A phenylalanine on a strand of prefoldin subunit 2, from Acanthoscelides obtectus, was the most distinctive residue of this site. Leucines lay beside it, and a nearby helix offered both acidic and nonpolar side chains. The starting design, a 72-residue minibinder, paired its second strand with the target's strand, set its first strand against that helix and laid its own second helix over the phenylalanine. Every structure and binding outcome described here was computed, and none was measured.

Target sequence: MSSNPKKKAEILNAFQALRQEQRALSSKLSEIEQDLNEHKMVIDTLKNVNEDRRCFRLVGGILTERKVKDVLPALLTNQLKLIELIAKLNEQILKKGQEINEYREKHNINFVGLDTPKAEEPQAATPSEPRGNVLVS

Starting binder sequence: NEIEIIEEMMAKAIKYLKSKGMEYFAVGADAGVGIFPDDSSDEEISEEEIEMIKKMLKKLVKLRKMLRKLLQ

This is the structural model for those sequences.
Amino acid sequence: MSSNPKKKAEILNAFQALRQEQRALSSKLSEIEQDLNEHKMVIDTLKNVNEDRRCFRLVGGILTERKVKDVLPALLTNQLKLIELIAKLNEQILKKGQEINEYREKHNINFVGLDTPKAEEPQAATPSEPRGNVLVS
Amino acid sequence: NEIEIIEEMMAKAIKYLKSKGMEYFAVGADAGVGIFPDDSSDEEISEEEIEMIKKMLKKLVKLRKMLRKLLQ
Repeated sequence: MSSNPKKKAEILNAFQALRQEQRALSSKLSEIEQDLNEHKMVIDTLKNVNEDRRCFRLVGGILTERKVKDVLPALLTNQLKLIELIAKLNEQILKKGQEINEYREKHNINFVGLDTPKAEEPQAATPSEPRGNVLVS
Repeated sequence: NEIEIIEEMMAKAIKYLKSKGMEYFAVGADAGVGIFPDDSSDEEISEEEIEMIKKMLKKLVKLRKMLRKLLQ
């Protein structure tokens, strides 16, 4: 059933698309975790300074002059939102992993190396040759 | 190389801010906070210096955003 080269290529492409989606989620998670760590550091610093100390806050290219007492609540609110987003991203990554595993088992994708981006190897000039009963790329 | 140039520009901006007593903290990909030192509000900081501080802070946030994209 899975010996059709065209269908096999479509299956492998879909599998790699799922893997790419999981990688994108992981990359986003890492970015948000860095943002959370930065919030923790700034919040700890501002808690230890006079609440009336002058600050410049920059968000989205907009610079505003503020006091520490105005900045701290905004950062705390953002910190909570980042924690919630991290929890959501972790859940999505787990669900995608389960989806990938189910797809792999359903289609008998067991070959190591399918995880790496397949280099566009020069295809033989005659790609029409079917490969018996083993049809890995 | 582009990363090295951006890092050098960031280092120069940070050095300028420190020379004026300001500490900069990144707080997310597109945001930052610059705080004045305690008691330094008694020293006169000219309007020209304030505008340069603002310019450097904006530059730092922009450069850092660019650097994070290049390092992904």

The first candidate carried F36A, in the loop after the binder's second strand, and its predicted binding was weaker than that of the starting design. The ring had rested against the target's R54 and F56. Alanine kept the backbone hydrogen bonds to target R53 and R54 and still touched R54, but no longer reached F56, which suggested that the ring itself contributed.

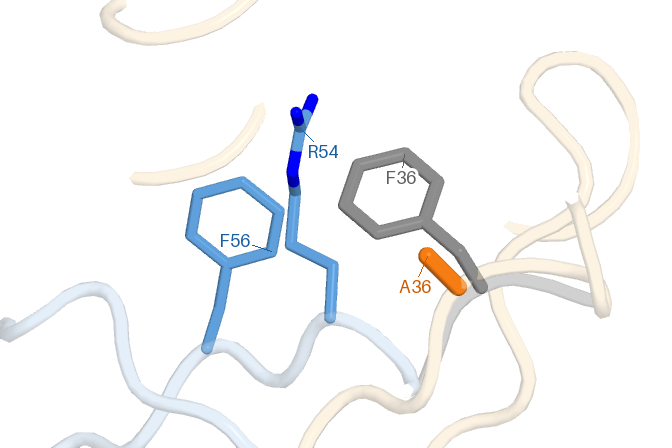
F36A beside target R54 and F56, with the old side chain in gray, the new one in orange and the target's residues in blue. Each close-up shows one of several predicted models, with close polar atoms joined by dashes; the text counts only contacts that most of the models share.

The modelled outcome of V27G, in the binder's first strand, was a loss of binding. Valine had nestled among the target's H39, V42 and L75, whereas glycine only grazed E38 and H39. Binder residues A26, A29 and V33 picked up contacts, but these apparently could not replace the nonpolar surface that valine had buried.

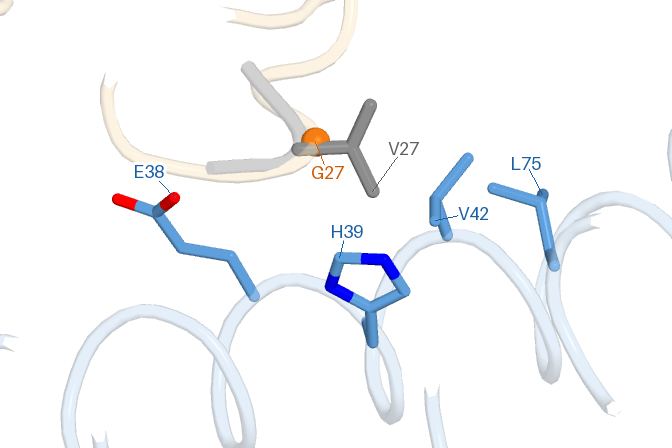
V27G shown with target E38, H39, V42 and L75.

K54I, in the binder's second helix, was predicted to leave the design less able to bind. Lysine had lain against the target's F56 and L63, and isoleucine reached only L63. Lysine has a long hydrocarbon stem beneath its charge, and that reach probably served better here than a shorter, branched side chain.

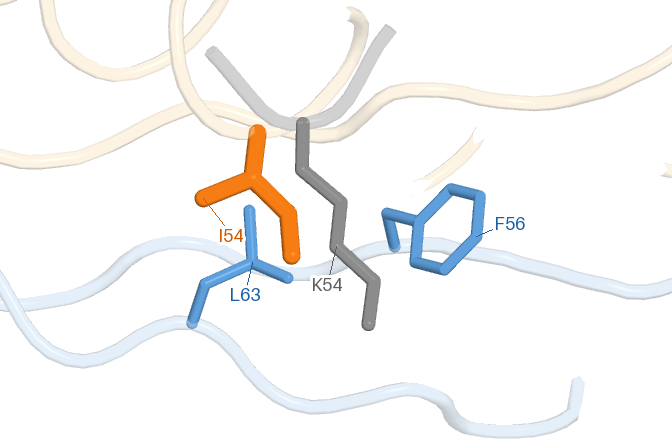
K54I shown with target F56 and L63.

The next candidate was L57Y, also in the second helix, and the computed verdict was that it destabilized binding. Tyrosine kept leucine's contacts with target F56 and L63 and added target L58, while the binder's K58 lost its own contact with L58. The larger, more polar ring may have crowded a patch that leucine already fitted.

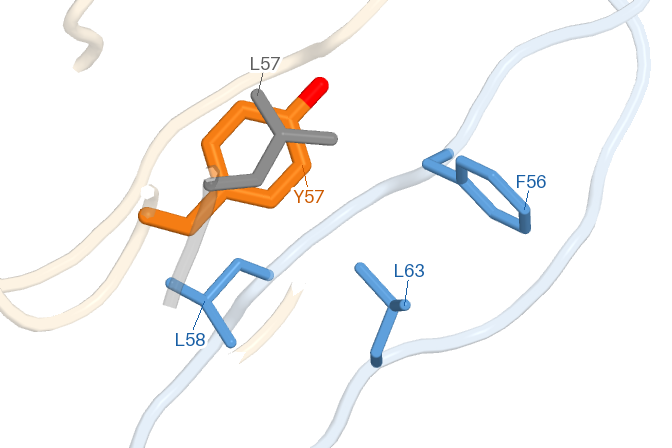
L57Y among target F56, L58 and L63.

F25I, in the binder's first strand, worsened predicted binding greatly. Phenylalanine had spanned V42 and T45 on the target's helix, but isoleucine held only V42. A new contact between binder V33 and target C55 evidently did not compensate. The broad, flat ring seemed to suit this helical surface better.

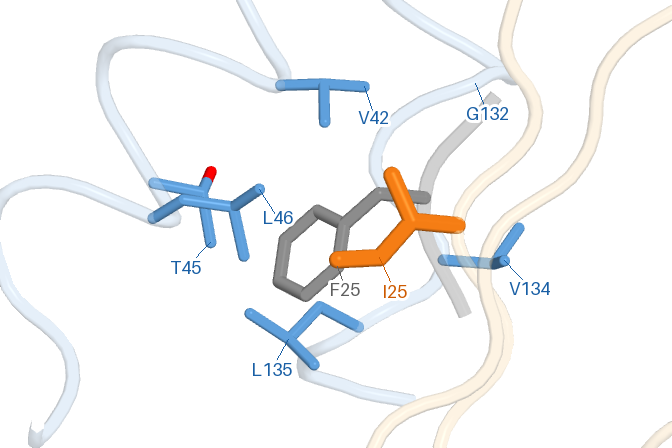
F25I shown with target residues including V42, T45 and L46.

Benchmarked against the best design so far, still the starting sequence, the F36V candidate ranked lower for predicted binding. Valine preserved this loop position's backbone hydrogen bonds and touched both R54 and F56 of the target, so the contacts alone did not explain the drop. Taken with the alanine result, it suggested that smaller side chains covered this patch less fully than phenylalanine.

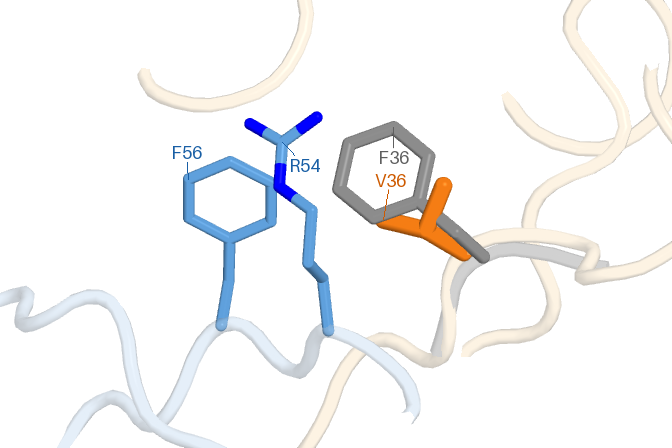
F36V beside target R54 and F56.

With G28N in the first strand, modelled binding was far weaker than that of the best design so far. Glycine's backbone had formed a hydrogen bond to the target's E38. Asparagine lost that bond and leaned on target D35, while binder V27 gained a backbone hydrogen bond to target H39. Adding a side chain probably disturbed the strand's close approach to the helix.

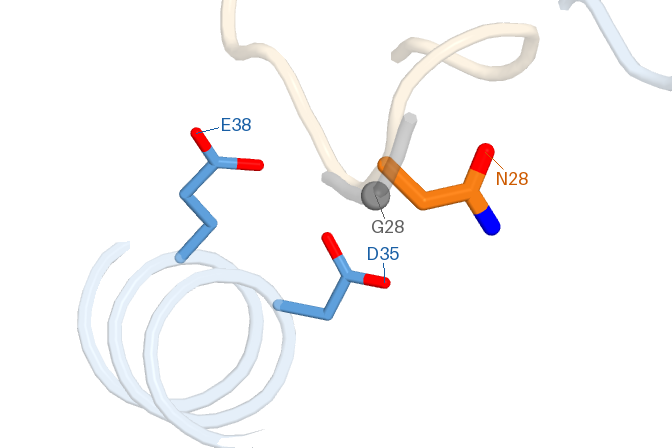
G28N shown with target D35 and E38.

The predicted outcome of G32A, in the binder's second strand, was a gain in binding, and the mutation was carried forward. Both residues made the same backbone hydrogen bond with target L58. Elsewhere, binder D39 gained a salt bridge to target R53 and binder I50 met target F56, while binder F36 stopped resting on target R54. Alanine is less flexible than glycine and may have steadied the paired strand while adding little bulk.

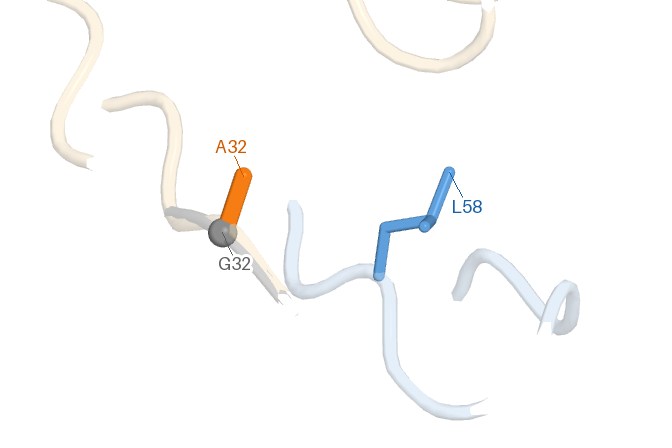
G32A next to target L58.

M22N, made on the G32A design in the loop before the first strand, was expected to leave the binder much less able to bind. Methionine had touched the target's F56, whereas asparagine found no lasting partner. The binder also lost the D39 salt bridge and the contact of I35 with target V49, though F36 regained target R54. A short polar group may have suited these nonpolar surroundings poorly, or unsettled the loop.

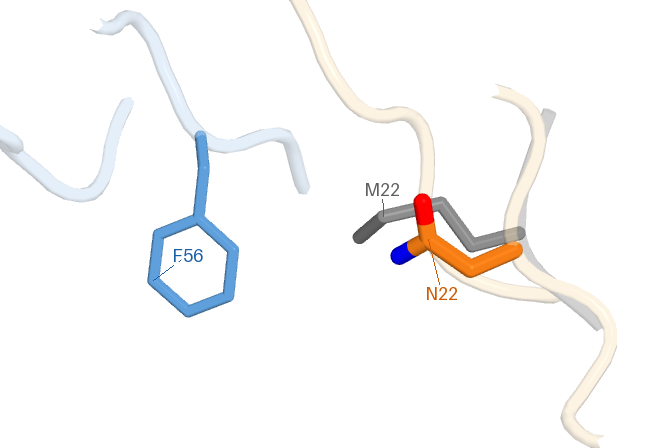
M22N next to target F56.

For the candidate carrying F25W in the first strand, the computed verdict was less stable binding. Tryptophan touched the same target residues as phenylalanine, V42 and T45, and binder F36 regained target R54, so no lost contact accounted for the result. Since isoleucine had also done worse, the position appeared to prefer phenylalanine's particular size and shape.

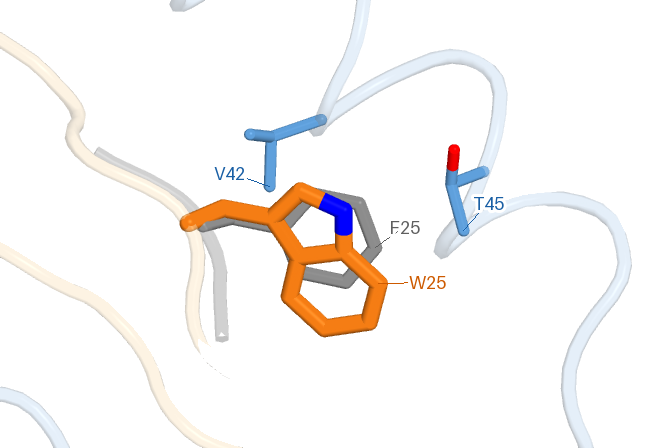
F25W beside target V42 and T45.

A32Y, in the second strand, sharply worsened modelled binding. The backbone bond with target L58 survived and binder V33 gained target V71, but binder L57 parted from target L63 and the D39 salt bridge to target R53 disappeared. The ring made no new target contact of its own, and accommodating it may have shifted its neighbours.

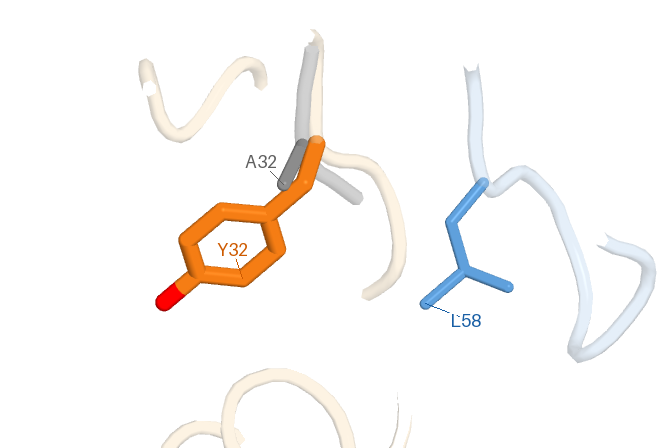
A32Y shown with target L58.

Compared with the best design so far, the A32I candidate placed lower for predicted binding. The bond to target L58 again held. Binder V33, I35 and F36 gained contacts, but binder M22 left target F56, and I35 left target V49 and C55. Together with tyrosine, this implied that the position had room for a methyl group and little more.

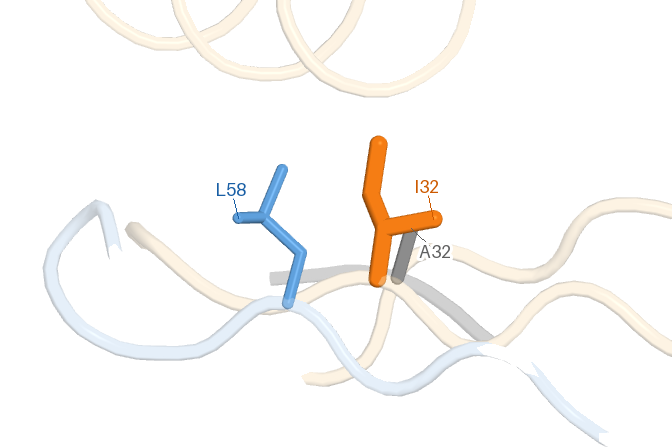
A32I shown with target L58.

The candidate with G34I, further along the second strand, had predicted binding on par with the best design so far, and the mutation was not kept. The backbone hydrogen bond with target F56 remained. Binder V33 and F36 gained target C55, and F36 also regained target R54, while binder M22 lost target F56 and binder I35 lost target V49 and C55. These gains and losses may have roughly cancelled.

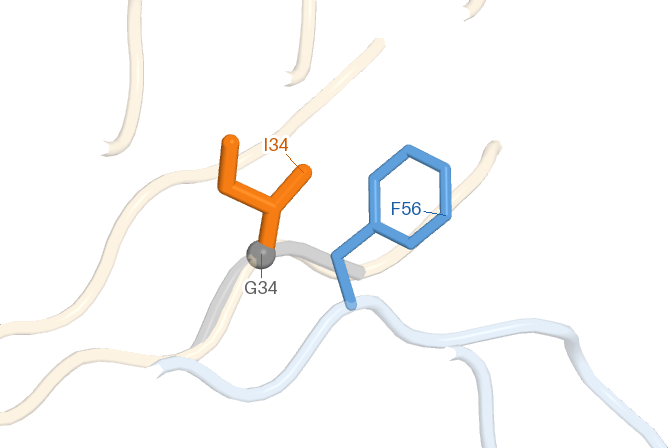
G34I next to target F56.

The computed outcome of A26R, in the first strand, was a large loss of binding. Alanine had only brushed the target's E38 and V42. Arginine lay along E38 and formed a salt bridge with it, and binder F36 regained target R54, so the contacts did not explain the loss. Possibly the long, charged side chain cost more to accommodate than the bridge returned.

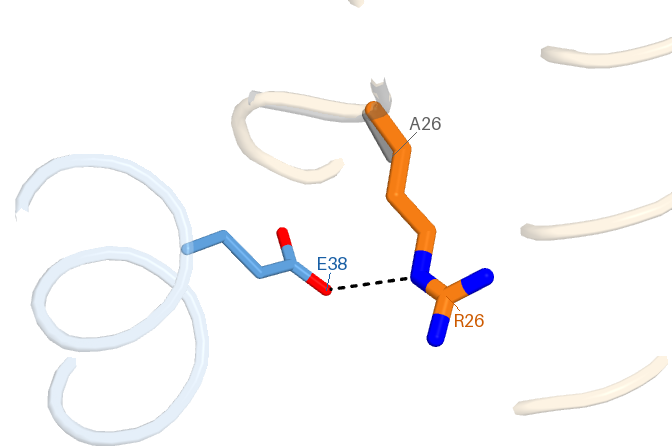
A26R beside target E38.

I50A, in the binder, was predicted to leave the design less able to bind. Isoleucine had been part of the nonpolar cover over the target's F56, and alanine made no persistent contact. Binder I45 came into contact with F56 instead, but apparently was an incomplete substitute.

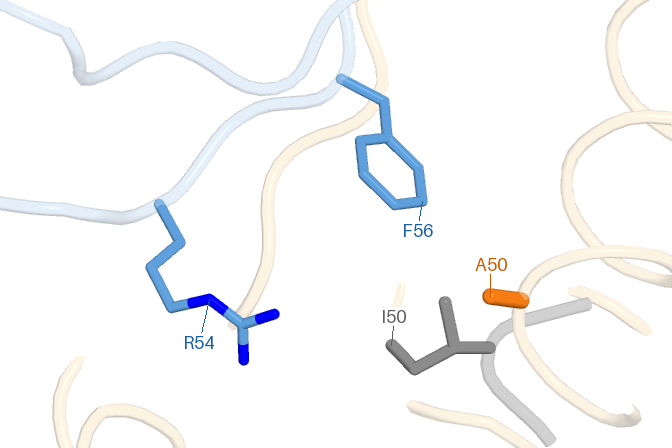
I50A shown with target R54 and F56.

The next candidate carried G28L in the first strand, and the modelled verdict was that it strongly destabilized binding. Leucine touched the target's E38, H39 and V42 but gave up the backbone hydrogen bond to E38. Binder F25 also lost target V42, and the contacts around target R53 were rearranged. A polar and a nonpolar replacement had now both lost the same bond, pointing to a need for glycine's small size.

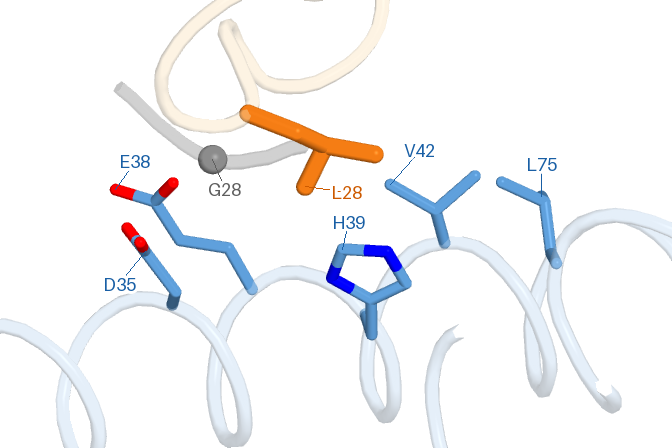
G28L among target D35, E38, H39, V42 and L75.

V33I, in the second strand, left predicted binding about where it was and was not carried forward. Valine had only skimmed the target's C55, F56, R57 and V71, whereas isoleucine settled against V71 and L75. Binder I35, F36 and D38 gained contacts around target R53 and R54, but I35 lost target V49 and D39 lost its salt bridge. The extra carbon seemed to be tolerated without net benefit.

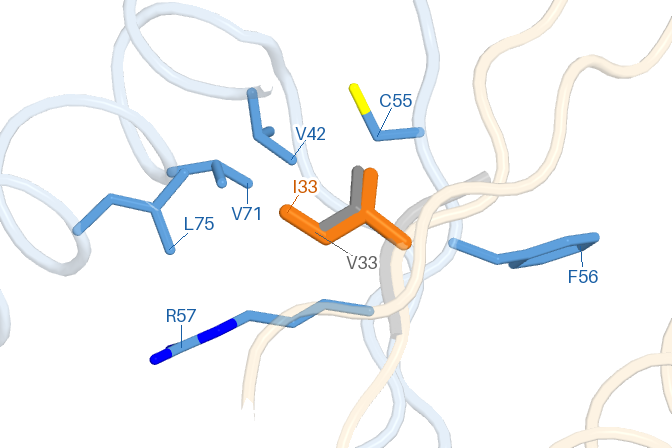
V33I among target V42, C55, F56, R57, V71 and L75.

Set against the best design so far, the G34A candidate ranked higher for predicted binding, and this second-strand mutation was kept. The backbone bond with target F56 persisted. Binder F36 gained contact with target R54 and C55, and binder K54 with target F56. The links from binder M22 to target F56, I35 to target V49 and D39 to target R53 were lost. Alanine may have steadied the strand, with isoleucine's greater bulk offsetting any such benefit. Because M22 let go of F56 here too, that contact alone was unlikely to explain the M22N result.

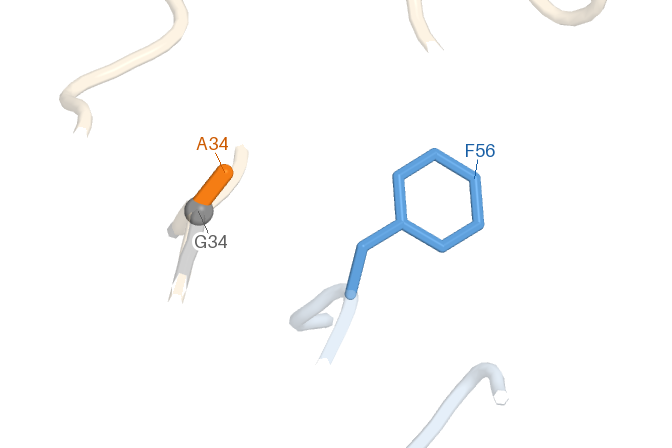
G34A next to target F56.

The best design overall carried G32A and G34A. Its predicted binding was far better than that of the start, and its interface was modelled with confidence.

Final binder sequence: NEIEIIEEMMAKAIKYLKSKGMEYFAVGADAAVAIFPDDSSDEEISEEEIEMIKKMLKKLVKLRKMLRKLLQ

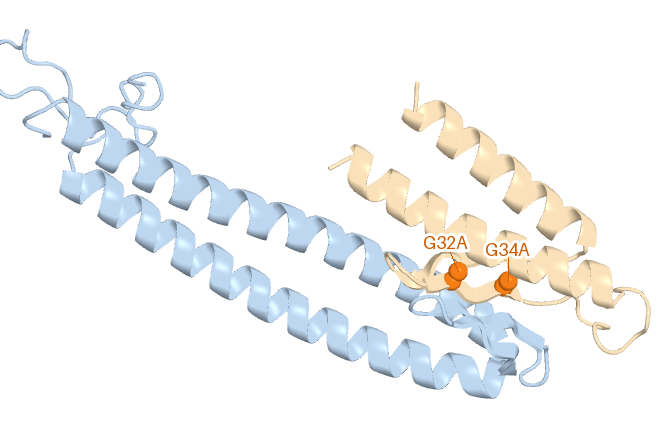
The whole final complex, with the target in pale blue, the binder in pale orange and the side chains changed by G32A and G34A as orange spheres.

The predictions favored a binder that paired backbone to backbone with the target, through binder positions 30, 32, 34 and 36 opposite target G60, L58, F56 and R54. Alanine was the best residue tried at both 32 and 34. Against the target's helix, they favored phenylalanine at binder position 25, valine at 27, alanine over arginine at 26, and glycine at 28, whose backbone bonded to target E38. Around the target's F56 and L63, they favored keeping the binder's aromatic F36, long K54 and aliphatic I50 and L57, along with methionine over asparagine at 22. Salt bridges from binder D38, R64 and R68 to target R53, E38 and D35 were present at both start and finish, though no mutation tested them.

The changes to avoid, according to the predictions, were adding a side chain at 28, adding bulk at 26, 32 or 57, trimming 27, 36, 50 or 54, making 22 short and polar, and replacing the phenylalanine at 25. Extra contacts alone were a poor guide to modelled binding, which improved only when small side chains replaced glycines in the strand already paired with the target.